Researcher: A tryptophan on a helix stands out among the many arginines and lysines of this site. The target is the protein component of ribonuclease P from Synergistota, and the binder is a 93-residue minibinder.

Target: MAPHFGFPRTSRLLHGWQFDLVFRTGRRVQGELVRLLFLDAPDGTTRIGMAVGKKQGKSFRRNRGRRLLREGVRRVVPWLRPGLWFVLTLRSAGLEAGGVEVYEDLARLLRARGFLSEDFPGVDWTPWEEKGP

Starting binder: DDDESFKELERLRNSPENQKYVALFQPFLELMGELFRLIAKKIRETAKSPADAERRIREVEDKFDEIIKEFYNLLAGPSFASLFPFEVEEDDQ

A model of the two together, with the target as the first chain:
């Protein structure tokens, strides 16, 4: 049975004002497929939220984008450095990519910036359940 | 390559009005975060169990969130997020 990764409420940005603070004041870093905005967590708790651009396509494509982000996020949350709030978005290329590619870009970006703990298992462990025909 | 939603976000973030708010909020947020970390450290050092520490830290988190929200509401004005070209997942309940 594949590992079950959760995305608990205590690890999420929950409120509009929290997103607003990160959007207004956050620093930006980006990979090929994803973008992060981040700031020092004023409540000391690491939280991550996800956002999809209103102009990134019709409702179906935006919903797919949300699923891509959520699947990647829940696989990195246990290893996020304490004390940061993040907002994660997809770049245009990320909407055309698969879930594994989005996850790998996210994990590489986070590791390169020192946002993952040293015991993060790496991008090549298999976080996705494969589906056979 | 930036999409149209992100281009609009960057324009809003770089506006003189937003830069004024950043100058106010950045030092406050940094101070609040540092205070929280010191309090959480003391709680962990003095707690009777991991469950006791978690409960006490959560109580502090709730108080800090209330303080930061009040500061934001007093100074930021209408929600900037409602003007952003992004959809977010939030839970106001």
């Amino acid at each position: 049975m594949a590992p079950h990764f959760g995305f608990p409420r205590t690890s999420r940005l929950l409120h509009g004002w929290q997103f607003d603070l990160v959007f207004r004041t956050g620093r930006r870093v980006q990979g090929e497929l994803v973008r992060l905005l981040f700031l020092d967590a004023p409540d000391g708790t690491t939280r991550i939220g996800m956002a999809v651009g209103k102009k990134q396509g019709k409702s179906f494509r935006r919903n797919r984008g949300r699923r891509l982000l959520r699947e990647g996020v829940r696989r990195v949350v246990p290893w996020l450095r304490p004390g940061l709030w993040f907002v994660l978005t997809l770049r245009s290329a990320g909407l055309e990519a698969g879930g594994v590619e989005v996850y790998e870009d996210l994990a590489r970006l986070l590791r390169a910036r020192g946002f993952l703990s040293e015991d993060f298992p790496g991008v090549d462990w298999t976080p996705w359940e494969e589906k056979g025909p | 390559d930036d999409d149209e939603s992100f281009k609009e976000l960057e324009r809003l973030r770089n506006s003189p009005e937003n830069q004024k708010y950043v100058a106010l909020f950045q030092p406050f947020l940094e101070l609040m975060g540092e205070l929280f970390r010191l309090i959480a450290k003391k709680i962990r050092e003095t707690a009777k169990s991991p469950a006791d520490a978690e409960r006490r830290i959560r109580e502090v988190e709730d108080k800090f969130d209330e303080i930061i929200k009040e500061f934001y509401n007093l100074l930021a004005g209408p929600s900037f997020a409602s003007l952003f070209p992004f959809e977010v997942e939030e839970d106001d309940q």

Modeller: The structures are predicted, and every change in binding is computed from them, not measured. Each variant is compared with the template, the best design so far. Mutated residues belong to the binder, and the partners they touch belong to the target.

Researcher: What do S5D and F80L do? S5 touches G53 and hydrogen-bonds to the backbone of K54 and K55. F80 rests on R24, and its backbone bonds to D20.

Modeller: The variant matches the template in silico. D5 keeps the serine's bonds and adds packing against K55, while L80 still meets R24. The D20 bond goes, as does one from binder E90 to G16, so gains and losses may cancel.

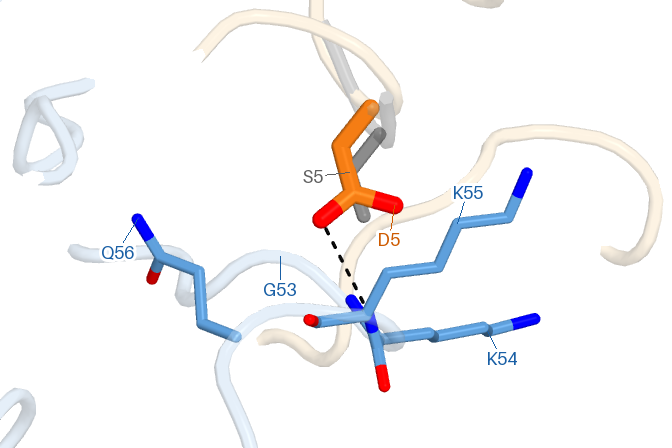
S5D beside target G53, K54, K55 and Q56, with the old side chain gray, the new one orange and target residues blue. The close-ups each come from a single predicted structure, whose polar contacts are dashed; the description keeps to bonds found in a majority of the models.

Researcher: And L29A with F84Y? L29, in helix 2, touches L21 and P42. Loop residue F84 lies against F23, its backbone bonded to K54.

Modeller: Predicted performance is level. A29 loses P42, while Y84 adds packing and a hydrogen bond at D20, perhaps an even trade.

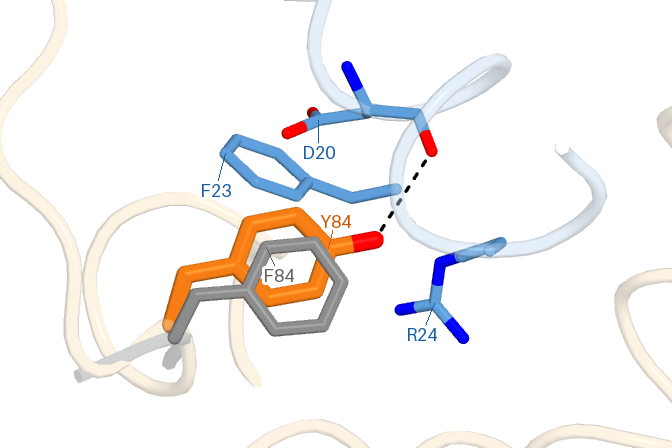
F84Y with target D20, F23 and R24.

Researcher: In helix 1, R13 touches F23 and bonds to the backbone of F23 and G26. On the strand, F86 sits among F23, A51, V52, G53 and T89. What about R13V with F86Y?

Modeller: This pair outperforms the template by a wide margin in silico, and both mutations are kept. V13 only grazes the target, Y86 keeps the same neighbours, and binder E8 gains a salt bridge to K55. Removing a positive charge near target R24 and R28 may help, but the mutations' effects aren't separated.

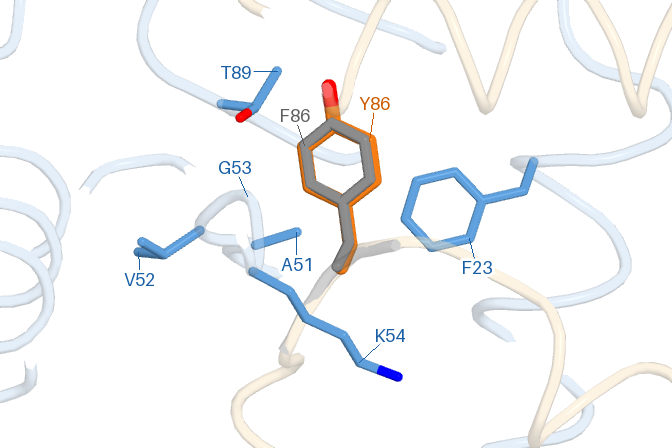
F86Y among target F23, A51, V52, G53 and T89.

Researcher: How about K69V with P85E? K69, in helix 3, leans on W17, and P85 pairs backbone to backbone with K54.

Modeller: It underperforms heavily in silico. V69 still touches W17, but the binder shifts: E85 pairs with V52 and forms a salt bridge to R62, while binder E8 loses K55. Proline's rigid ring may have held the approach to the strand in register.

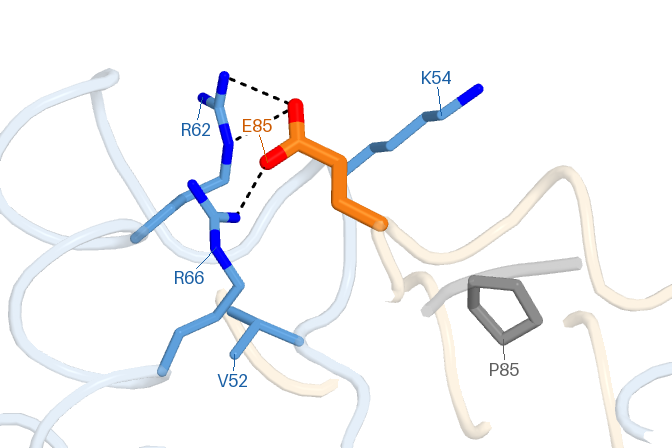
P85E near target V52, K54, R62 and R66, with the old binder overlaid on the new pose.

Researcher: Suppose D2Y accompanies the reversal Y86F. D2 forms salt bridges with R35 and R91, and Y86 occupies the patch around F23.

Modeller: The prediction hardly moves. Y2 lies against V52, G53, L90, R91 and L95, and F86 keeps the tyrosine's partners. That points toward R13V for the earlier gain, unless D2Y masks a loss here.

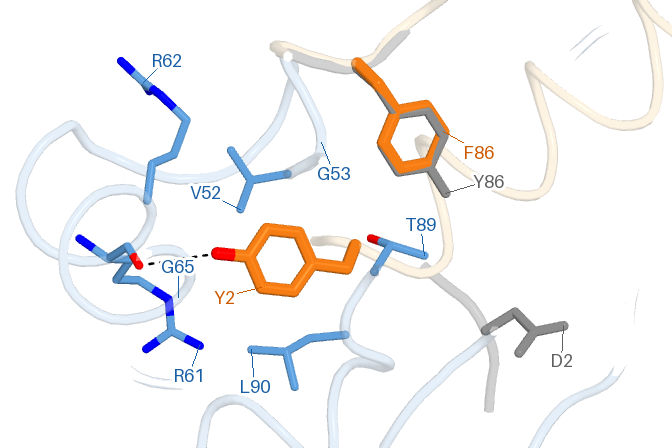
Y86F and D2Y with target residues including V52, G53, T89 and L90.

Researcher: In helix 3, E61 touches T45, while Y72 contacts W17 and hydrogen-bonds to D20. What happens with E61Q and Y72H?

Modeller: In silico the variant outperforms the template and replaces it. Both residues keep their partners, so contacts don't explain the gain. Possibly it helps to remove a negative charge near the target loop carrying D43.

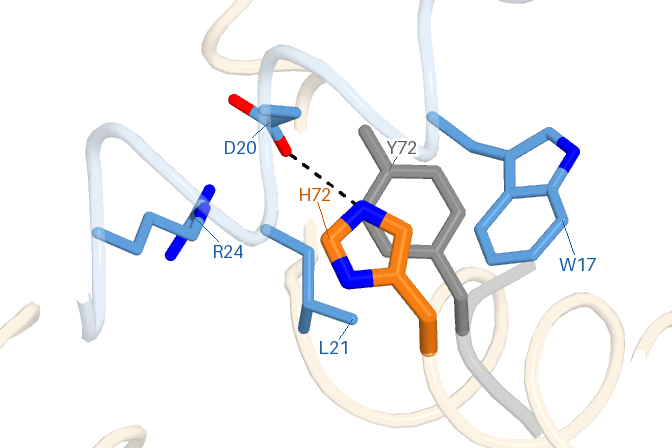
Y72H beside target W17, D20, L21 and R24.

Researcher: What if K69V comes with H72Y? Both current residues touch W17, and H72 bonds to D20.

Modeller: They tie with the template in silico, and those contacts persist. Since valine and tyrosine are tolerated together, P85E becomes the likelier cause of the earlier drop, and E61Q of the recent gain, though neither appears alone.

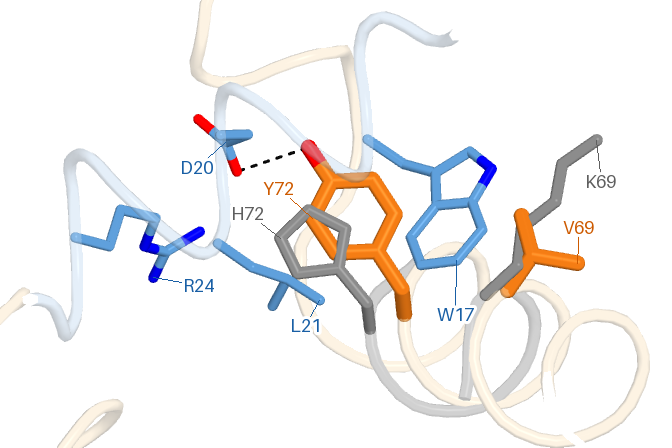
H72Y and K69V with target W17, D20, L21 and R24.

Researcher: And V13L with Q61R? V13 just brushes F23, R24 and R28, and Q61 meets T45.

Modeller: There is no real computed difference. L13 reaches R24 as binder N18 loses some contact with it, and R61 touches both D43 and T45. Position 61 seems to accept a neutral or positive side chain.

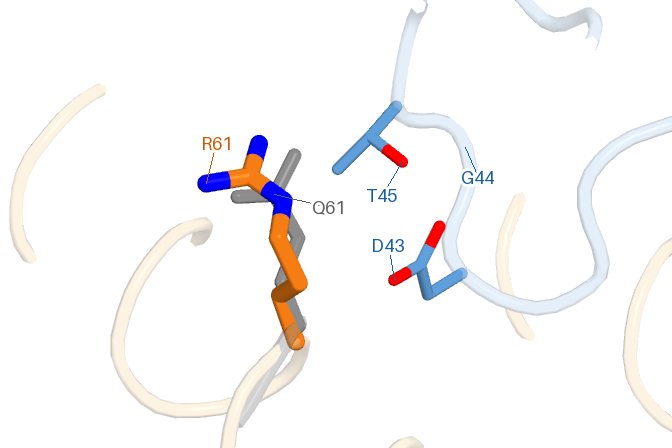
Q61R beside target D43, G44 and T45.

Researcher: D2 pairs with R35 and R91 and bonds to the S92 backbone, while F6 rests on R35. What do D2E and F6D give?

Modeller: Another draw in silico. E2 gives up its salt bridges, but D6 forms its own with R28 and R35, which plausibly compensates.

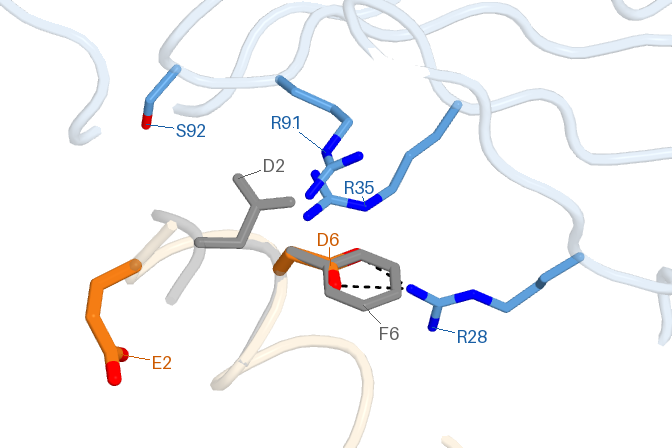
F6D and D2E with target R28, R35, R91 and S92.

Researcher: Consider Y21H with V88Y. Y21, in helix 2, covers R24 and T25, and strand residue V88 touches F19.

Modeller: The variant performs like the template in silico. H21 hydrogen-bonds to R24 but leaves T25, and Y88 spreads over G16, F19 and A51. The wider reach brings no evident benefit.

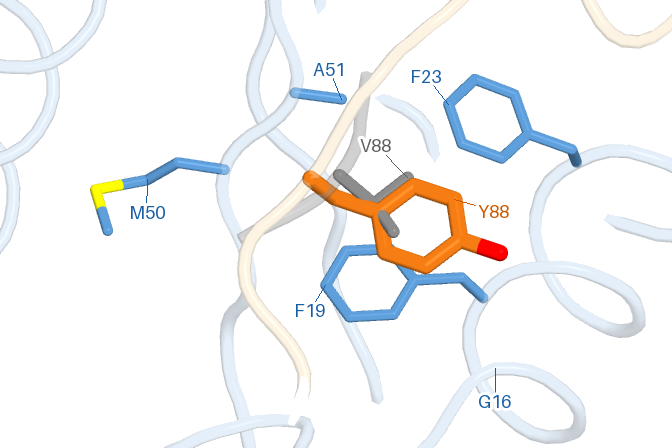
V88Y among target G16, F19, F23, M50 and A51.

Researcher: What about S5D with F25M? S5 bonds to the backbone of K54 and K55, and F25, in helix 2, lies on L21.

Modeller: This combination outperforms the template in silico, so both mutations carry forward. D5 again adds contact with K55, where an acid suits the lysines, and flexible M25 reaches T25 as well as L21. S5D brought no gain alongside F80L, which hints at the methionine without isolating it.

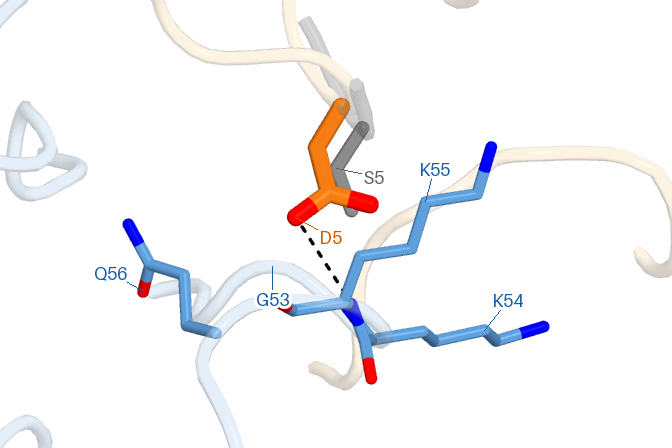
S5D with target G53, K54, K55 and Q56.

Researcher: V22 touches T25, and F80 touches R24. How do V22K and F80I fare?

Modeller: About as well as the template, by prediction. K22 adds R24 and I80 stays against it, so position 80 apparently needs no ring.

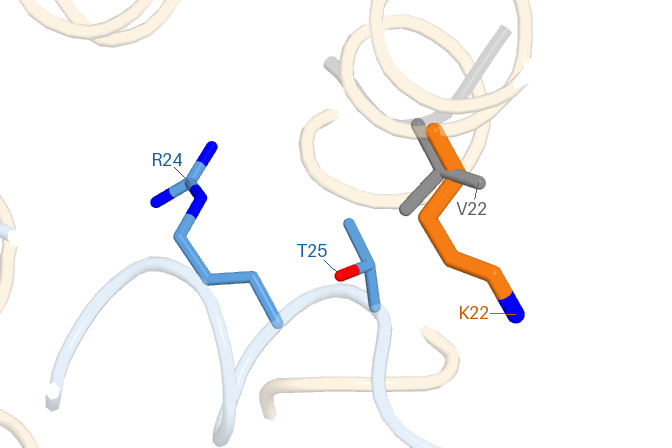
V22K beside target R24 and T25.

Researcher: And F36N with E87Y? F36 contacts D43 and G44. E87 pairs with the V52 backbone and forms salt bridges with R62 and R66.

Modeller: Computed performance holds steady. N36 keeps D43, while Y87 pairs with M50 and lies against R66. The salt bridges vanish, along with binder M25's contacts, though a new bridge from binder E4 to K55 may partly make up for them.

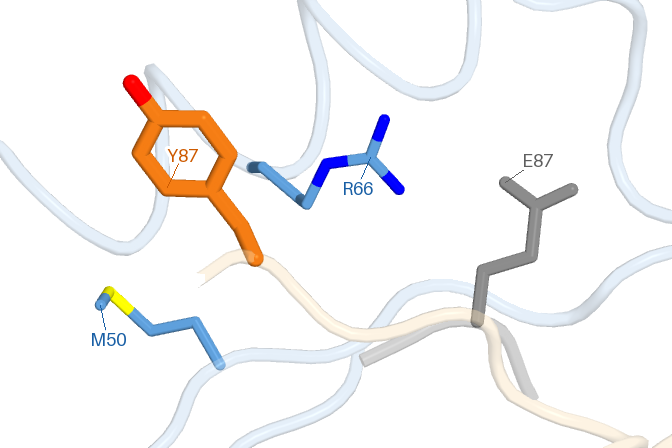
E87Y near target M50 and R66, with the old binder overlaid on the new pose.

Researcher: N18, in helix 2, hydrogen-bonds to both the backbone and side chain of R24. In the tail, D91 forms a salt bridge with R9 and pairs with the L14 backbone. What about N18W and D91Y?

Modeller: Together they underperform in silico. W18 touches R24 without those bonds. Y91 keeps the backbone pairing and lies against R9, R12 and L14, but loses the salt bridge. Aromatic bulk seems a poor substitute for polar contacts at one or both positions.

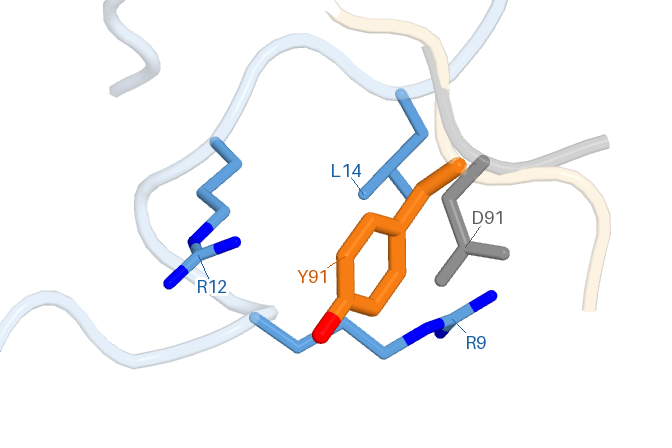
D91Y with target R9, R12 and L14.

Researcher: L9, in helix 1, sits against F23, and F80 against R24. What follows from L9A with F80S?

Modeller: The result is on par with the template in silico. Neither small residue keeps a steady hold on the target, which suggests those contacts are dispensable.

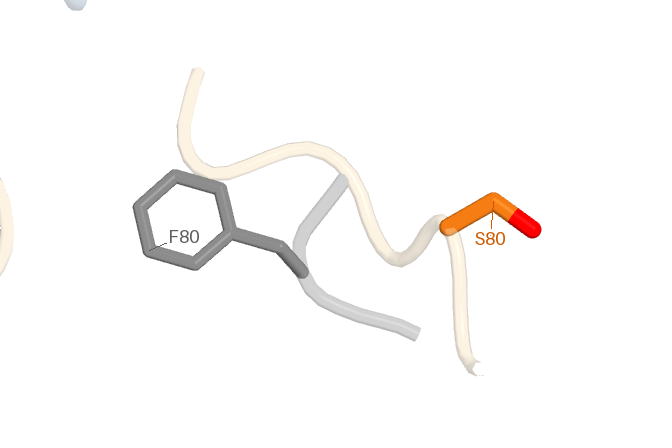
F80S, with the old binder overlaid on the new pose and no target residue near enough to draw.

Researcher: Take I68Y with V88F. I68, in helix 3, touches W17 and P42, and V88 now touches F19 and F23.

Modeller: In silico, that variant underperforms the template. Y68 keeps its partners and bonds to the P42 backbone, while F88 trades F23 for G16. Binder M25 and F64 each lose some packing, so the rings may crowd the interface. Tyrosine was tolerated at 88, which casts some suspicion on I68Y.

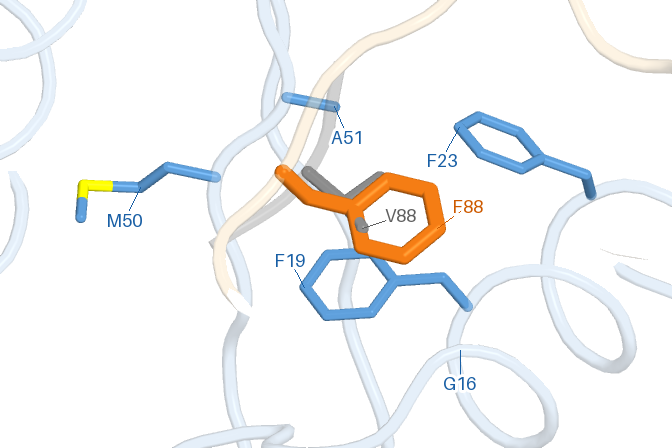
V88F among target G16, F19, F23, M50 and A51.

Researcher: What about D1H with L9A? D1 has no stable partner, and L9 touches F23.

Modeller: Predicted binding is essentially unchanged. H1 only skims S92, and A9 again lets go of F23 at no apparent cost.

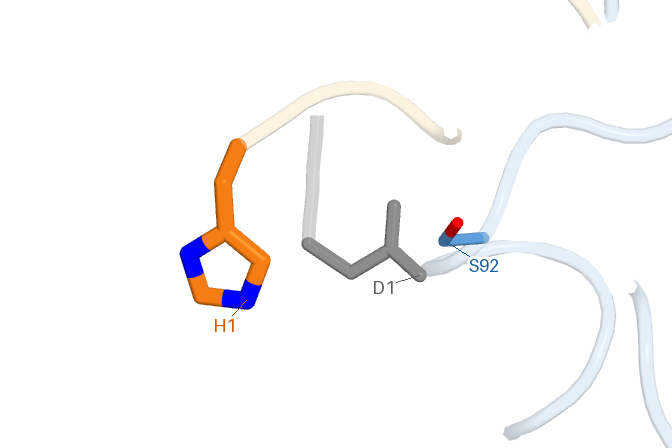
D1H near target S92.

Researcher: And R58K with A81G? R58, in helix 3, makes no lasting contact, and loop residue A81 grazes D20.

Modeller: They come out even with the template in silico. Neither new residue engages the target, so there is probably little to gain or lose.

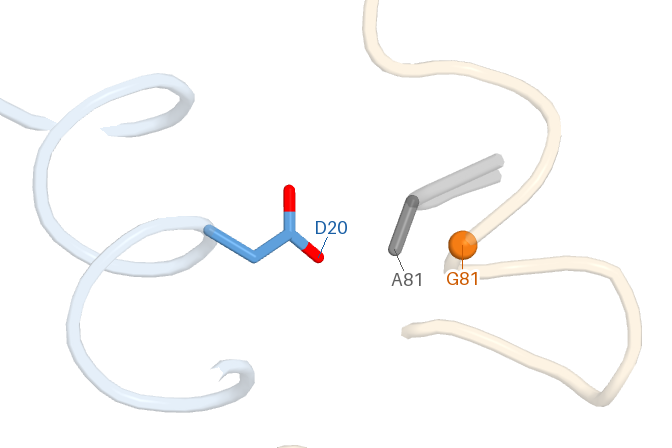
A81G near target D20.

Researcher: Which design is best overall?

Modeller: The template carrying S5D, R13V, F25M, E61Q, Y72H and F86Y. It far outperforms the start in silico, and its interface is predicted with confidence.

Final binder: DDDEDFKELERLVNSPENQKYVALMQPFLELMGELFRLIAKKIRETAKSPADAERRIREVQDKFDEIIKEFHNLLAGPSFASLFPYEVEEDDQ

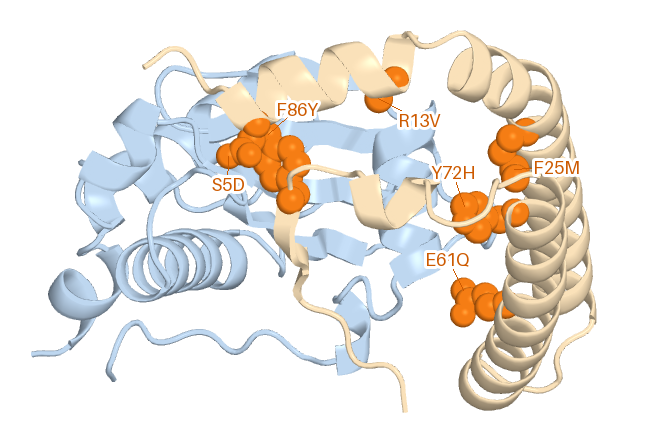
The final complex, with the target pale blue, the binder pale orange and side chains that differ from the start as orange spheres.

Researcher: So what does this target want from a binder?

Modeller: The predictions favor an extended segment that pairs with the target backbone at M50, V52 and K54. It has proline at binder position 85, tyrosine or phenylalanine at 86 against F23, and valine at 88 against F19. Binder acids at 5, 8, 87, 89 and 91 face the target's lysines and arginines, although 87 tolerates tyrosine.

On the binder's helices, they favor an uncharged aliphatic residue at 13, asparagine at 18 to bond with R24, methionine at 25 over L21, and glutamine or arginine at 61 near D43. Target W17 is covered by binder I68, lysine or valine at 69, and histidine or tyrosine at 72, which also bonds to D20.

Because the mutations come in pairs, the cautions are inferences: avoid arginine at 13, glutamate at 61 or 85, large rings at 68 and 88 together, and exchanging the polar contacts at 18 and 91 for aromatic bulk.